# Substitutions in a minibinder against a mycobacterial phosphoesterase domain protein

Our target is the DNA ligase D 3'-phosphoesterase domain-containing protein from Mycobacterium.

Target sequence: MRLSLTDYRRRRRSGGQPCFVIQHDAAGSDHYDLRLEIDGVLVSWAIPKDGRLARRTDDQPLDDAAGDVVVADSGTYANVTQYEMAECLECGHLSFRLSGEQLRCCYSLTRVREGEEETWLLIRRKEEEDDWS

Starting minibinder: PPVRLEQRGDSFVVWVDRYSAEIRNVYDLEAFLNRIAPYLLRERGVSQTNVNAIYEYVSEAKSSPDLGLVMRNFADIMRQVLQ

Predicted complex (target, then binder):
């Protein structure tokens, strides 16, 4: 899926939710790249298969300059905290619900190591489906 | 090394500094975390945020059928937190 700054601005003005993409890179060290749209860029983490330690990687522009990685899932996400995502990112704790084609679940990311290999802990929370719906 | 993990058949022995425990299931791991959490906070300077994150991981791990994967992840998390 390709994301552009124009599409991001349109969604923000209309009240639409920000986007996410998960890309699978099976070459080398078989991992997933999770990217969340925050303040006009894709903030990114590399997550080893079956691991819970997500390494923060370089931010990506909304238009996908790489163009040829396999998309494992994509969609929108909802920030489930009372703070803006950029503030959550700076503080080192994100909590969000993914609404993708494959994944519909809650996650948190908590920064557990700063510095040269900024590392976050990824927790998947099972949402209670019918506790109240 | 501050964190060691050894498989013993269907169970694991984990060391974090001077603390150790035999872990046969995730509830043993939770009990171990309860025992060491005050030490992590007071003597290793681990933030409450990081202790809370470790507890969240152990809670999530209760649904996992693979104790080996749980324990390897726990050890990796502890190594990152204790740096």
């Amino acid at each position: 899926m390709r994301l552009s700054l124009t599409d991001y601005r349109r969604r923000r003005r209309s009240g639409g939710q920000p986007c996410f993409v998960i890309q699978h890179d099976a070459a080398g060290s078989d991992h997933y790249d999770l990217r969340l749209e925050i303040d006009g860029v894709l903030v990114s983490w590399a997550i080893p298969k079956d691991g819970r330690l997500a390494r923060r990687t370089d931010d990506q522009p909304l238009d996908d300059a790489a163009g040829d990685v396999v998309v494992a899932d994509s969609g929108t996400y909802a920030n489930v905290t009372q703070y803006e995502m950029a503030e959550c990112l700076e503080c080192g704790h994100l909590s969000f619900r993914l609404s993708g084609e494959q994944l519909r679940c809650c996650y948190s990311l908590t920064r557990v190591r700063e510095g040269e290999e900024e590392t976050w802990l990824l927790i998947r929370r099972k949402e209670e489906e019918d506790d109240w719906s | 090394p501050p964190v060691r993990l050894e498989q013993r058949g269907d169970s694991f022995v984990v060391w974090v500094d001077r603390y150790s425990a035999e872990i046969r299931n995730v509830y043993d791991l939770e009990a171990f975390l309860n025992r060491i959490a005050p030490y992590l906070l007071r003597e290793r300077g681990v933030s409450q945020t990081n202790v809370n994150a470790i507890y969240e991981y152990v809670s999530e791990a209760k649904s996992s059928p693979d104790l080996g994967l749980v324990m390897r992840n726990f050890a990796d998390i502890m190594r990152q937190v204790l740096q």

The structures and outcomes that follow are all model predictions, and none has been tested experimentally.

## I77->W

We begin on the binder's helix 3 with I77->W, at an isoleucine that rests against target L53 and L121. Carrying this substitution, the binder is predicted to bind far worse than the parent, meaning our best design so far. The mutant has no reliable pose, but tryptophan is probably too bulky for the space beside the two leucines.

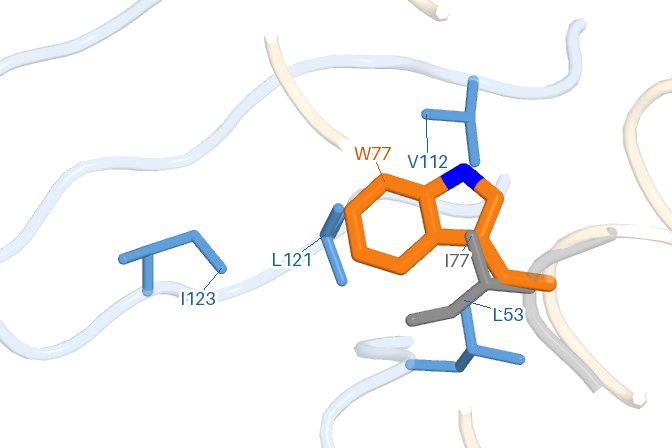
I77->W overlaid on the parent's pose, with the old side chain gray, the new one orange, and target residues, including L53 and L121, blue. Dashes in these pictures mark polar contacts in a single prediction; the text goes by what most predictions agree on, which may be fewer bonds.

## L69->M + N73->S

Next comes L69->M + N73->S, on the same helix. Binder L69 touches D50 in a target loop, and binder N73 hydrogen-bonds to that residue's backbone. In silico, affinity declines relative to the parent. The placement is uncertain. Serine may be too short to keep the bond, though we cannot separate the two substitutions.

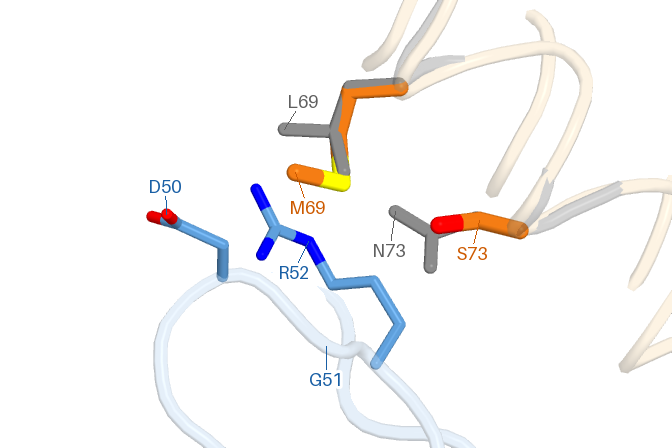
L69->M + N73->S on the parent's pose, beside target D50, G51 and R52.

## L69->Y + I77->W

L69->Y + I77->W puts aromatic rings where the binder meets target D50, L53 and L121. The predicted effect on binding is severely detrimental, and no convincing complex forms. The tryptophan is very damaging alone, so we learn little about the tyrosine.

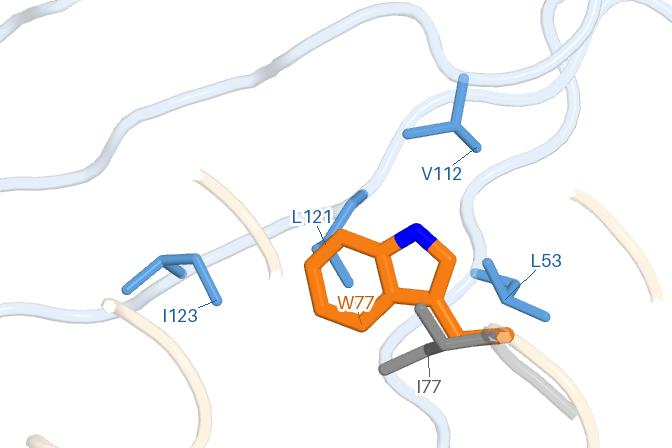
I77->W from this pair, on the parent's pose near target L53 and L121.

## A53->G + Y57->R

Now to helix 2, with A53->G + Y57->R. Binder A53 sits against target T110, and binder Y57 against target R52 and I123. As for this mutant, it is expected to bind much more loosely, with no settled pose. Glycine could destabilize the helix, and arginine could repel target R52; either or both may be responsible.

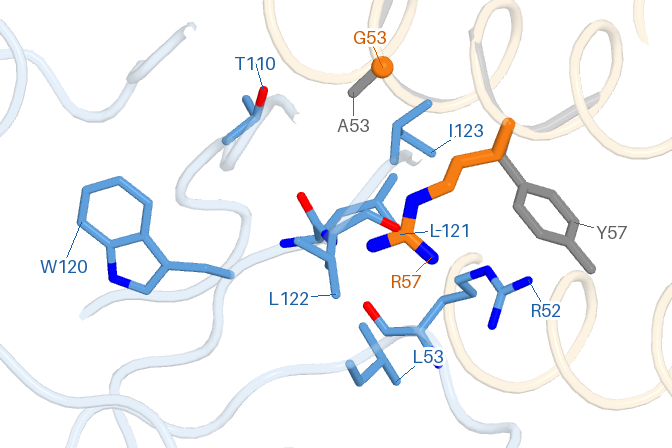
A53->G + Y57->R on the parent's pose, near target R52, T110 and I123.

## N50->E

N50->E changes a helix 2 asparagine that leans on V112 in a target strand. In this mutant, the binder's modelled hold is weaker. We have no trustworthy new contacts, but a charged group would plausibly pay to shed its water beside a valine.

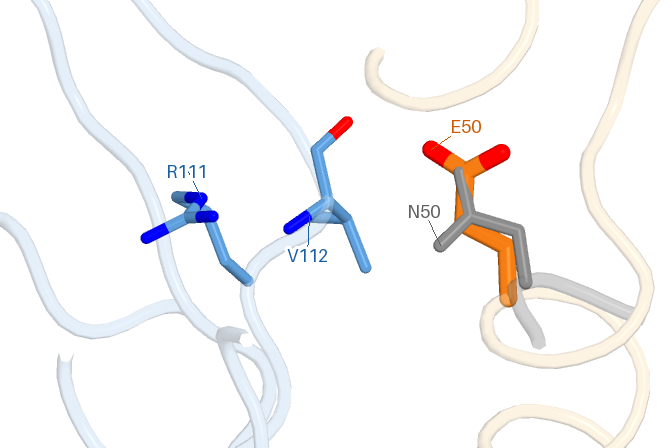
N50->E beside target R111 and V112.

## A53->Y

A53->Y swaps the small methyl group facing target T110 for a large aromatic side chain. With it in place, the binder is predicted to underperform the parent badly, and it cannot be placed with confidence. The helix probably lies too close to the target strand to admit a ring.

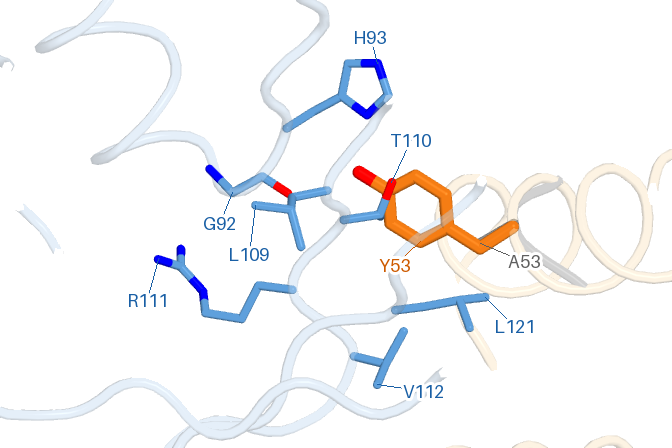
A53->Y on the parent's pose, near target H93, T110 and L121.

## N50->D

N50->D keeps the size of the side chain touching target V112 while adding a negative charge. Carrying it, the binder is greatly impaired in predicted binding and has no dependable pose. Both acids lose here, which suggests that the trouble is charge.

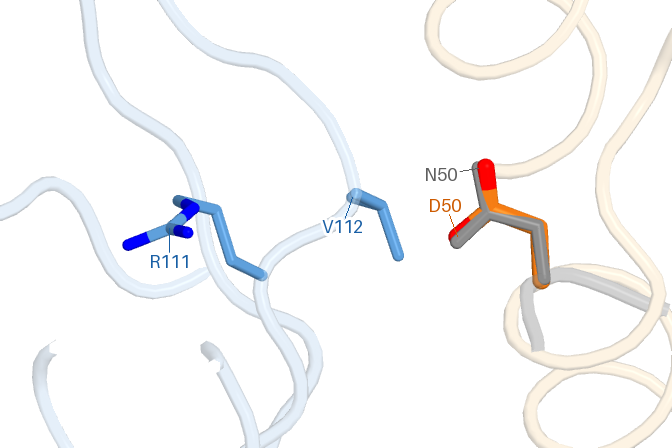
N50->D on the parent's pose, beside target R111 and V112.

## I77->E

I77->E returns us to the isoleucine against target L53 and L121. Computed affinity falls steeply relative to the parent. No clear binding mode emerges, most likely because two leucines offer nothing to compensate a buried carboxylate.

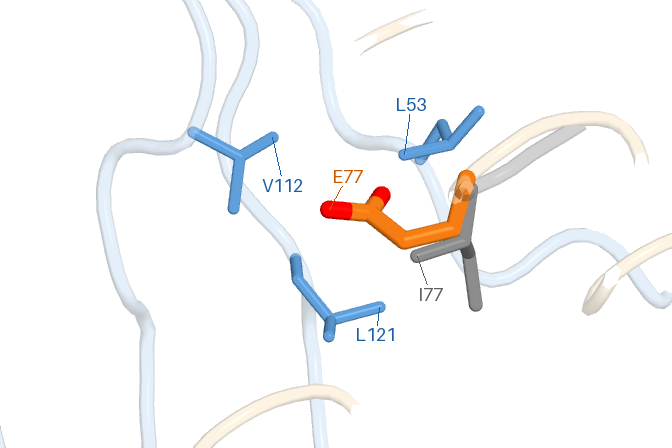
I77->E on the parent's pose, near target L53, V112 and L121.

## T49->Q

T49->Q lengthens a helix 2 residue that only grazes target T110. The predicted effect is strongly favorable, and this mutant becomes the parent. Glutamine now lies against that threonine, and further along, binder E60 gains a hydrogen bond to the backbone of target R124. The extra reach may help seat the whole helix.

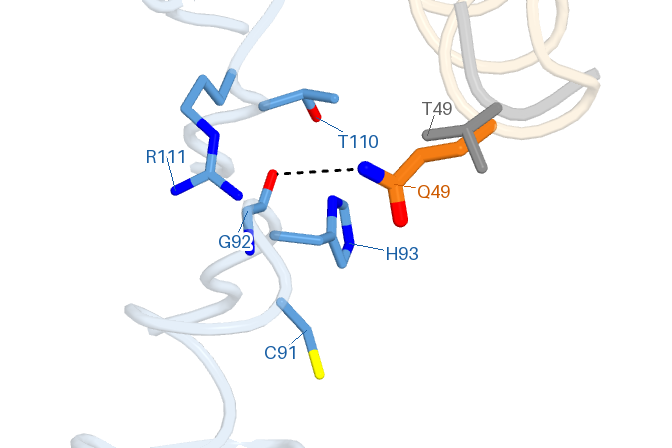
T49->Q near target C91, H93 and T110.

## E56->Q

E56->Q neutralizes a helix 2 glutamate that, in this parent, hydrogen-bonds to target S108 and touches target I123. This one is predicted to bind far more loosely, and its pose is unresolved. Losing a negative charge near target R125 might matter, but the contacts do not establish a cause.

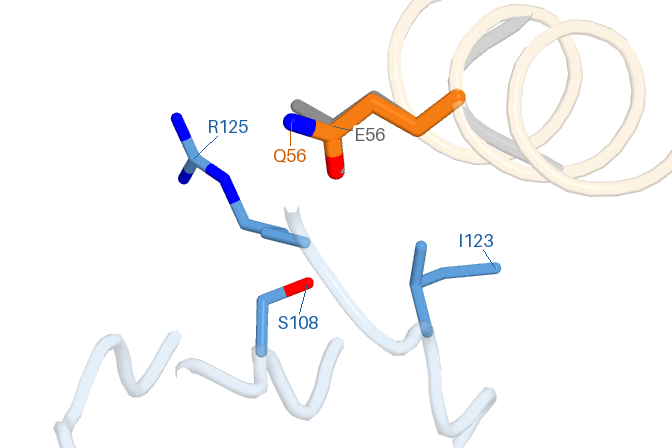
E56->Q on the parent's pose, near target S108, I123 and R125.

## A53->Y

We meet A53->Y again, now alongside binder Q49, with the parent's alanine still against target T110. The mutant's predicted hold is much weaker, again without a credible pose. The same result in two backgrounds supports the idea that there is little room here.

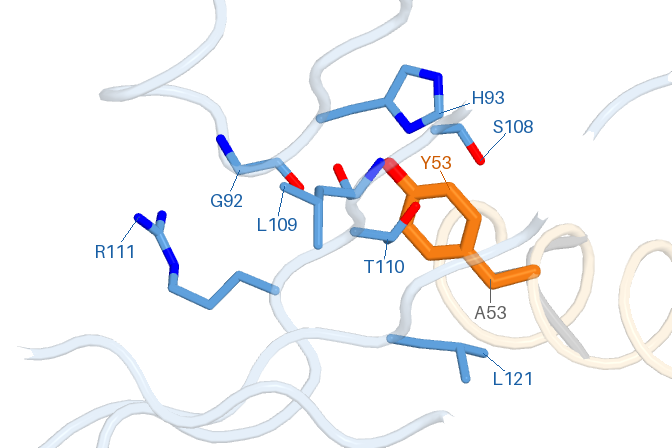
A53->Y on the parent's pose, near target H93, S108 and T110.

## Q80->T

Q80->T shortens a helix 3 residue in contact with target L53 and T119. With threonine in place, the binder outperforms the parent in the prediction, so we carry it forward with Q49. It keeps both contacts and adds target R113. A compact, branched side chain seems to fit well among these strand residues.

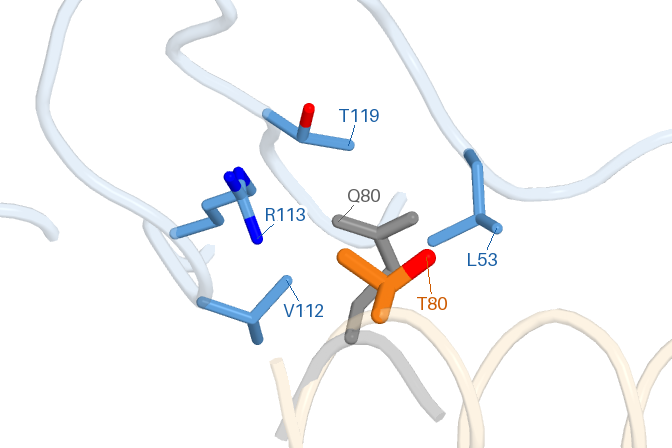
Q80->T among target L53, R113 and T119.

## N73->M

N73->M replaces the amide bonded to the backbone of target D50. Carrying methionine, the binder is severely impaired in modelled binding. The new side chain touches target G51 and R52, but the hydrogen bond is gone. Binder L69 also loses target D50, and binder T80 loses target L53, so that bond may help position helix 3.

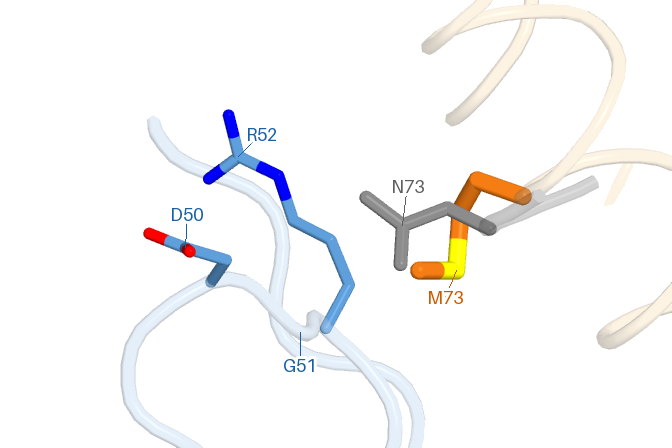
N73->M beside target D50, G51 and R52.

## V81->Q

V81->Q alters a helix 3 valine that just brushes target V112. In silico, affinity drops sharply below the parent's, and the docking is uncertain. So slight a contact hardly explains the loss; perhaps a longer, polar side chain disturbs the nonpolar packing nearby.

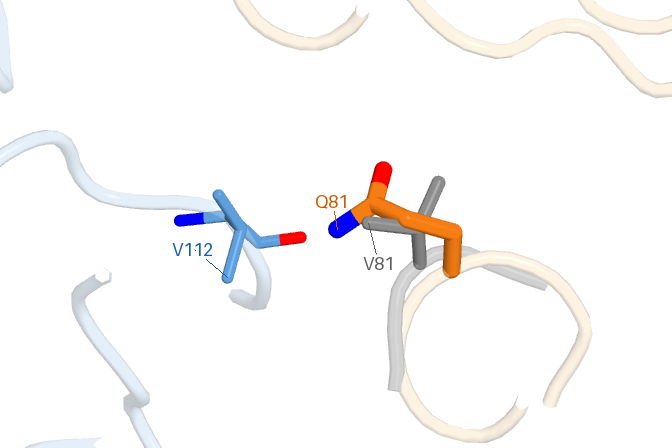
V81->Q on the parent's pose, beside target V112.

## Y57->W

Y57->W enlarges the ring lying against target R52 and I123. The computed effect is detrimental. Tryptophan keeps both partners and reaches target L121, yet binder T80 comes away from target L53. The larger ring may gain its local contact by nudging the rest of the interface out of place.

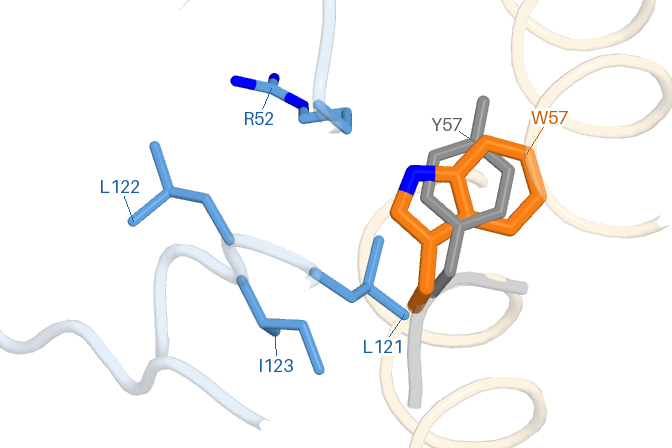
Y57->W against target R52, L121 and I123.

## Q49->R + N50->I

Q49->R + N50->I changes two neighbors. Binder Q49 touches target T110, while binder N50 touches target V112 and, in this parent, hydrogen-bonds to its backbone. The mutant is predicted to bind more tightly and becomes the parent, retaining T80.

Arginine keeps target T110, adds target H93 and hydrogen-bonds to the backbone of target C91. Isoleucine gives up the asparagine's bond but still meets the valine. Longer reach and a better nonpolar match could both contribute, and neither substitution is tested alone.

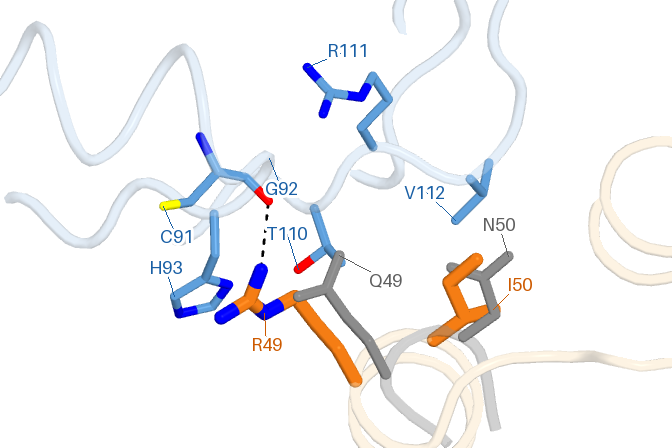
Q49->R + N50->I near target C91, H93, T110 and V112.

## I50->W + T80->F

I50->W + T80->F adds a ring on each of the two helices. Binder I50 meets target V112, and binder T80 meets target L53, R113 and T119. With both in place, the binder is predicted to fall far short of the parent. No reliable pose remains; crowding at either site is a reasonable guess.

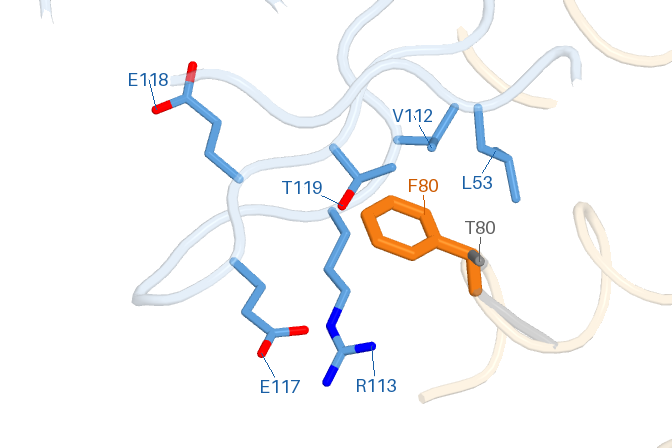
T80->F from this pair, on the parent's pose near target L53, R113 and T119.

## R49->N + T80->Q

R49->N + T80->Q shortens the residue reaching target C91, H93 and T110, and restores glutamine where threonine meets target L53, R113 and T119. Carrying the pair, the binder is impaired in predicted binding.

Asparagine scarcely reaches target T110. Glutamine keeps target L53 and T119 and hydrogen-bonds to target R113, but binder Q83 loses its contact with that arginine. Earlier mutants suggest that both substitutions could cost something.

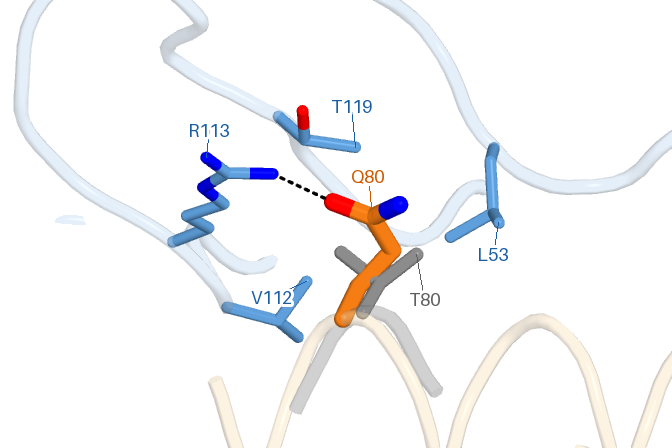
T80->Q from this pair, among target L53, R113 and T119.

## E56->Y

E56->Y replaces a glutamate that now touches target I123 and forms a salt bridge with target R125. In silico, affinity is on par with the parent, which we keep. Tyrosine lies against both residues, so packing may make up for the lost salt bridge. A negative charge is apparently not essential here, at least in this parent.

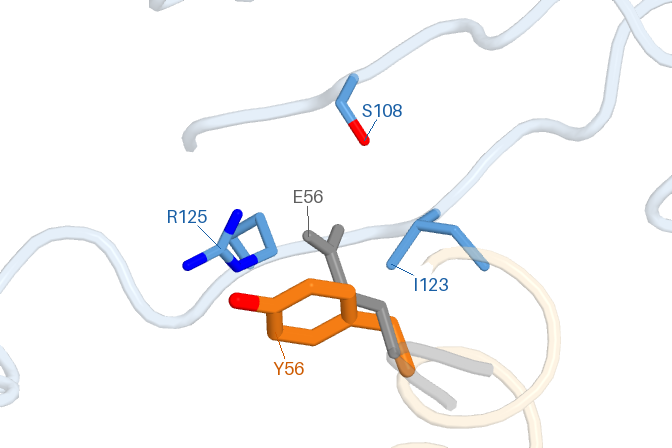
E56->Y near target S108, I123 and R125.

## What this target wants from a binder

The best design carries T49->R + N50->I + Q80->T. It is predicted to bind far better than the start, with a confidently modelled interface.

Final sequence: PPVRLEQRGDSFVVWVDRYSAEIRNVYDLEAFLNRIAPYLLRERGVSQRIVNAIYEYVSEAKSSPDLGLVMRNFADIMRTVLQ

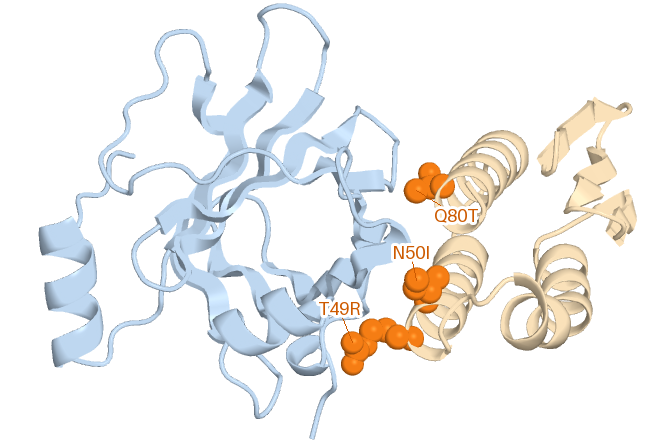
The whole final complex, with the target pale blue, the binder pale orange and the side chains that differ from the start as orange spheres.

On the binder's helix 2, the predictions favor a long side chain at 49 that reaches target T110, best of all arginine paired with isoleucine at 50 against target V112. They favor a small alanine at 53, and tyrosine over tryptophan at 57. Position 56 accepts glutamate or tyrosine beside target I123 and R125. Binder E60, never varied, forms a salt bridge with target R52.

On helix 3, they favor asparagine at 73 for its bond to the backbone of target D50, with binder L69 alongside. They also favor isoleucine at 77 against target L53 and L121, a compact threonine at 80, and valine at 81.

The predictions warn against acids at binder positions 50 and 77, large rings at 53 and 77, rings at 50 and 80 together, methionine at 73, and glutamine at 56 or 81. Added size appears to help where it closes a gap, as at 49, and to hurt where the surfaces already meet closely.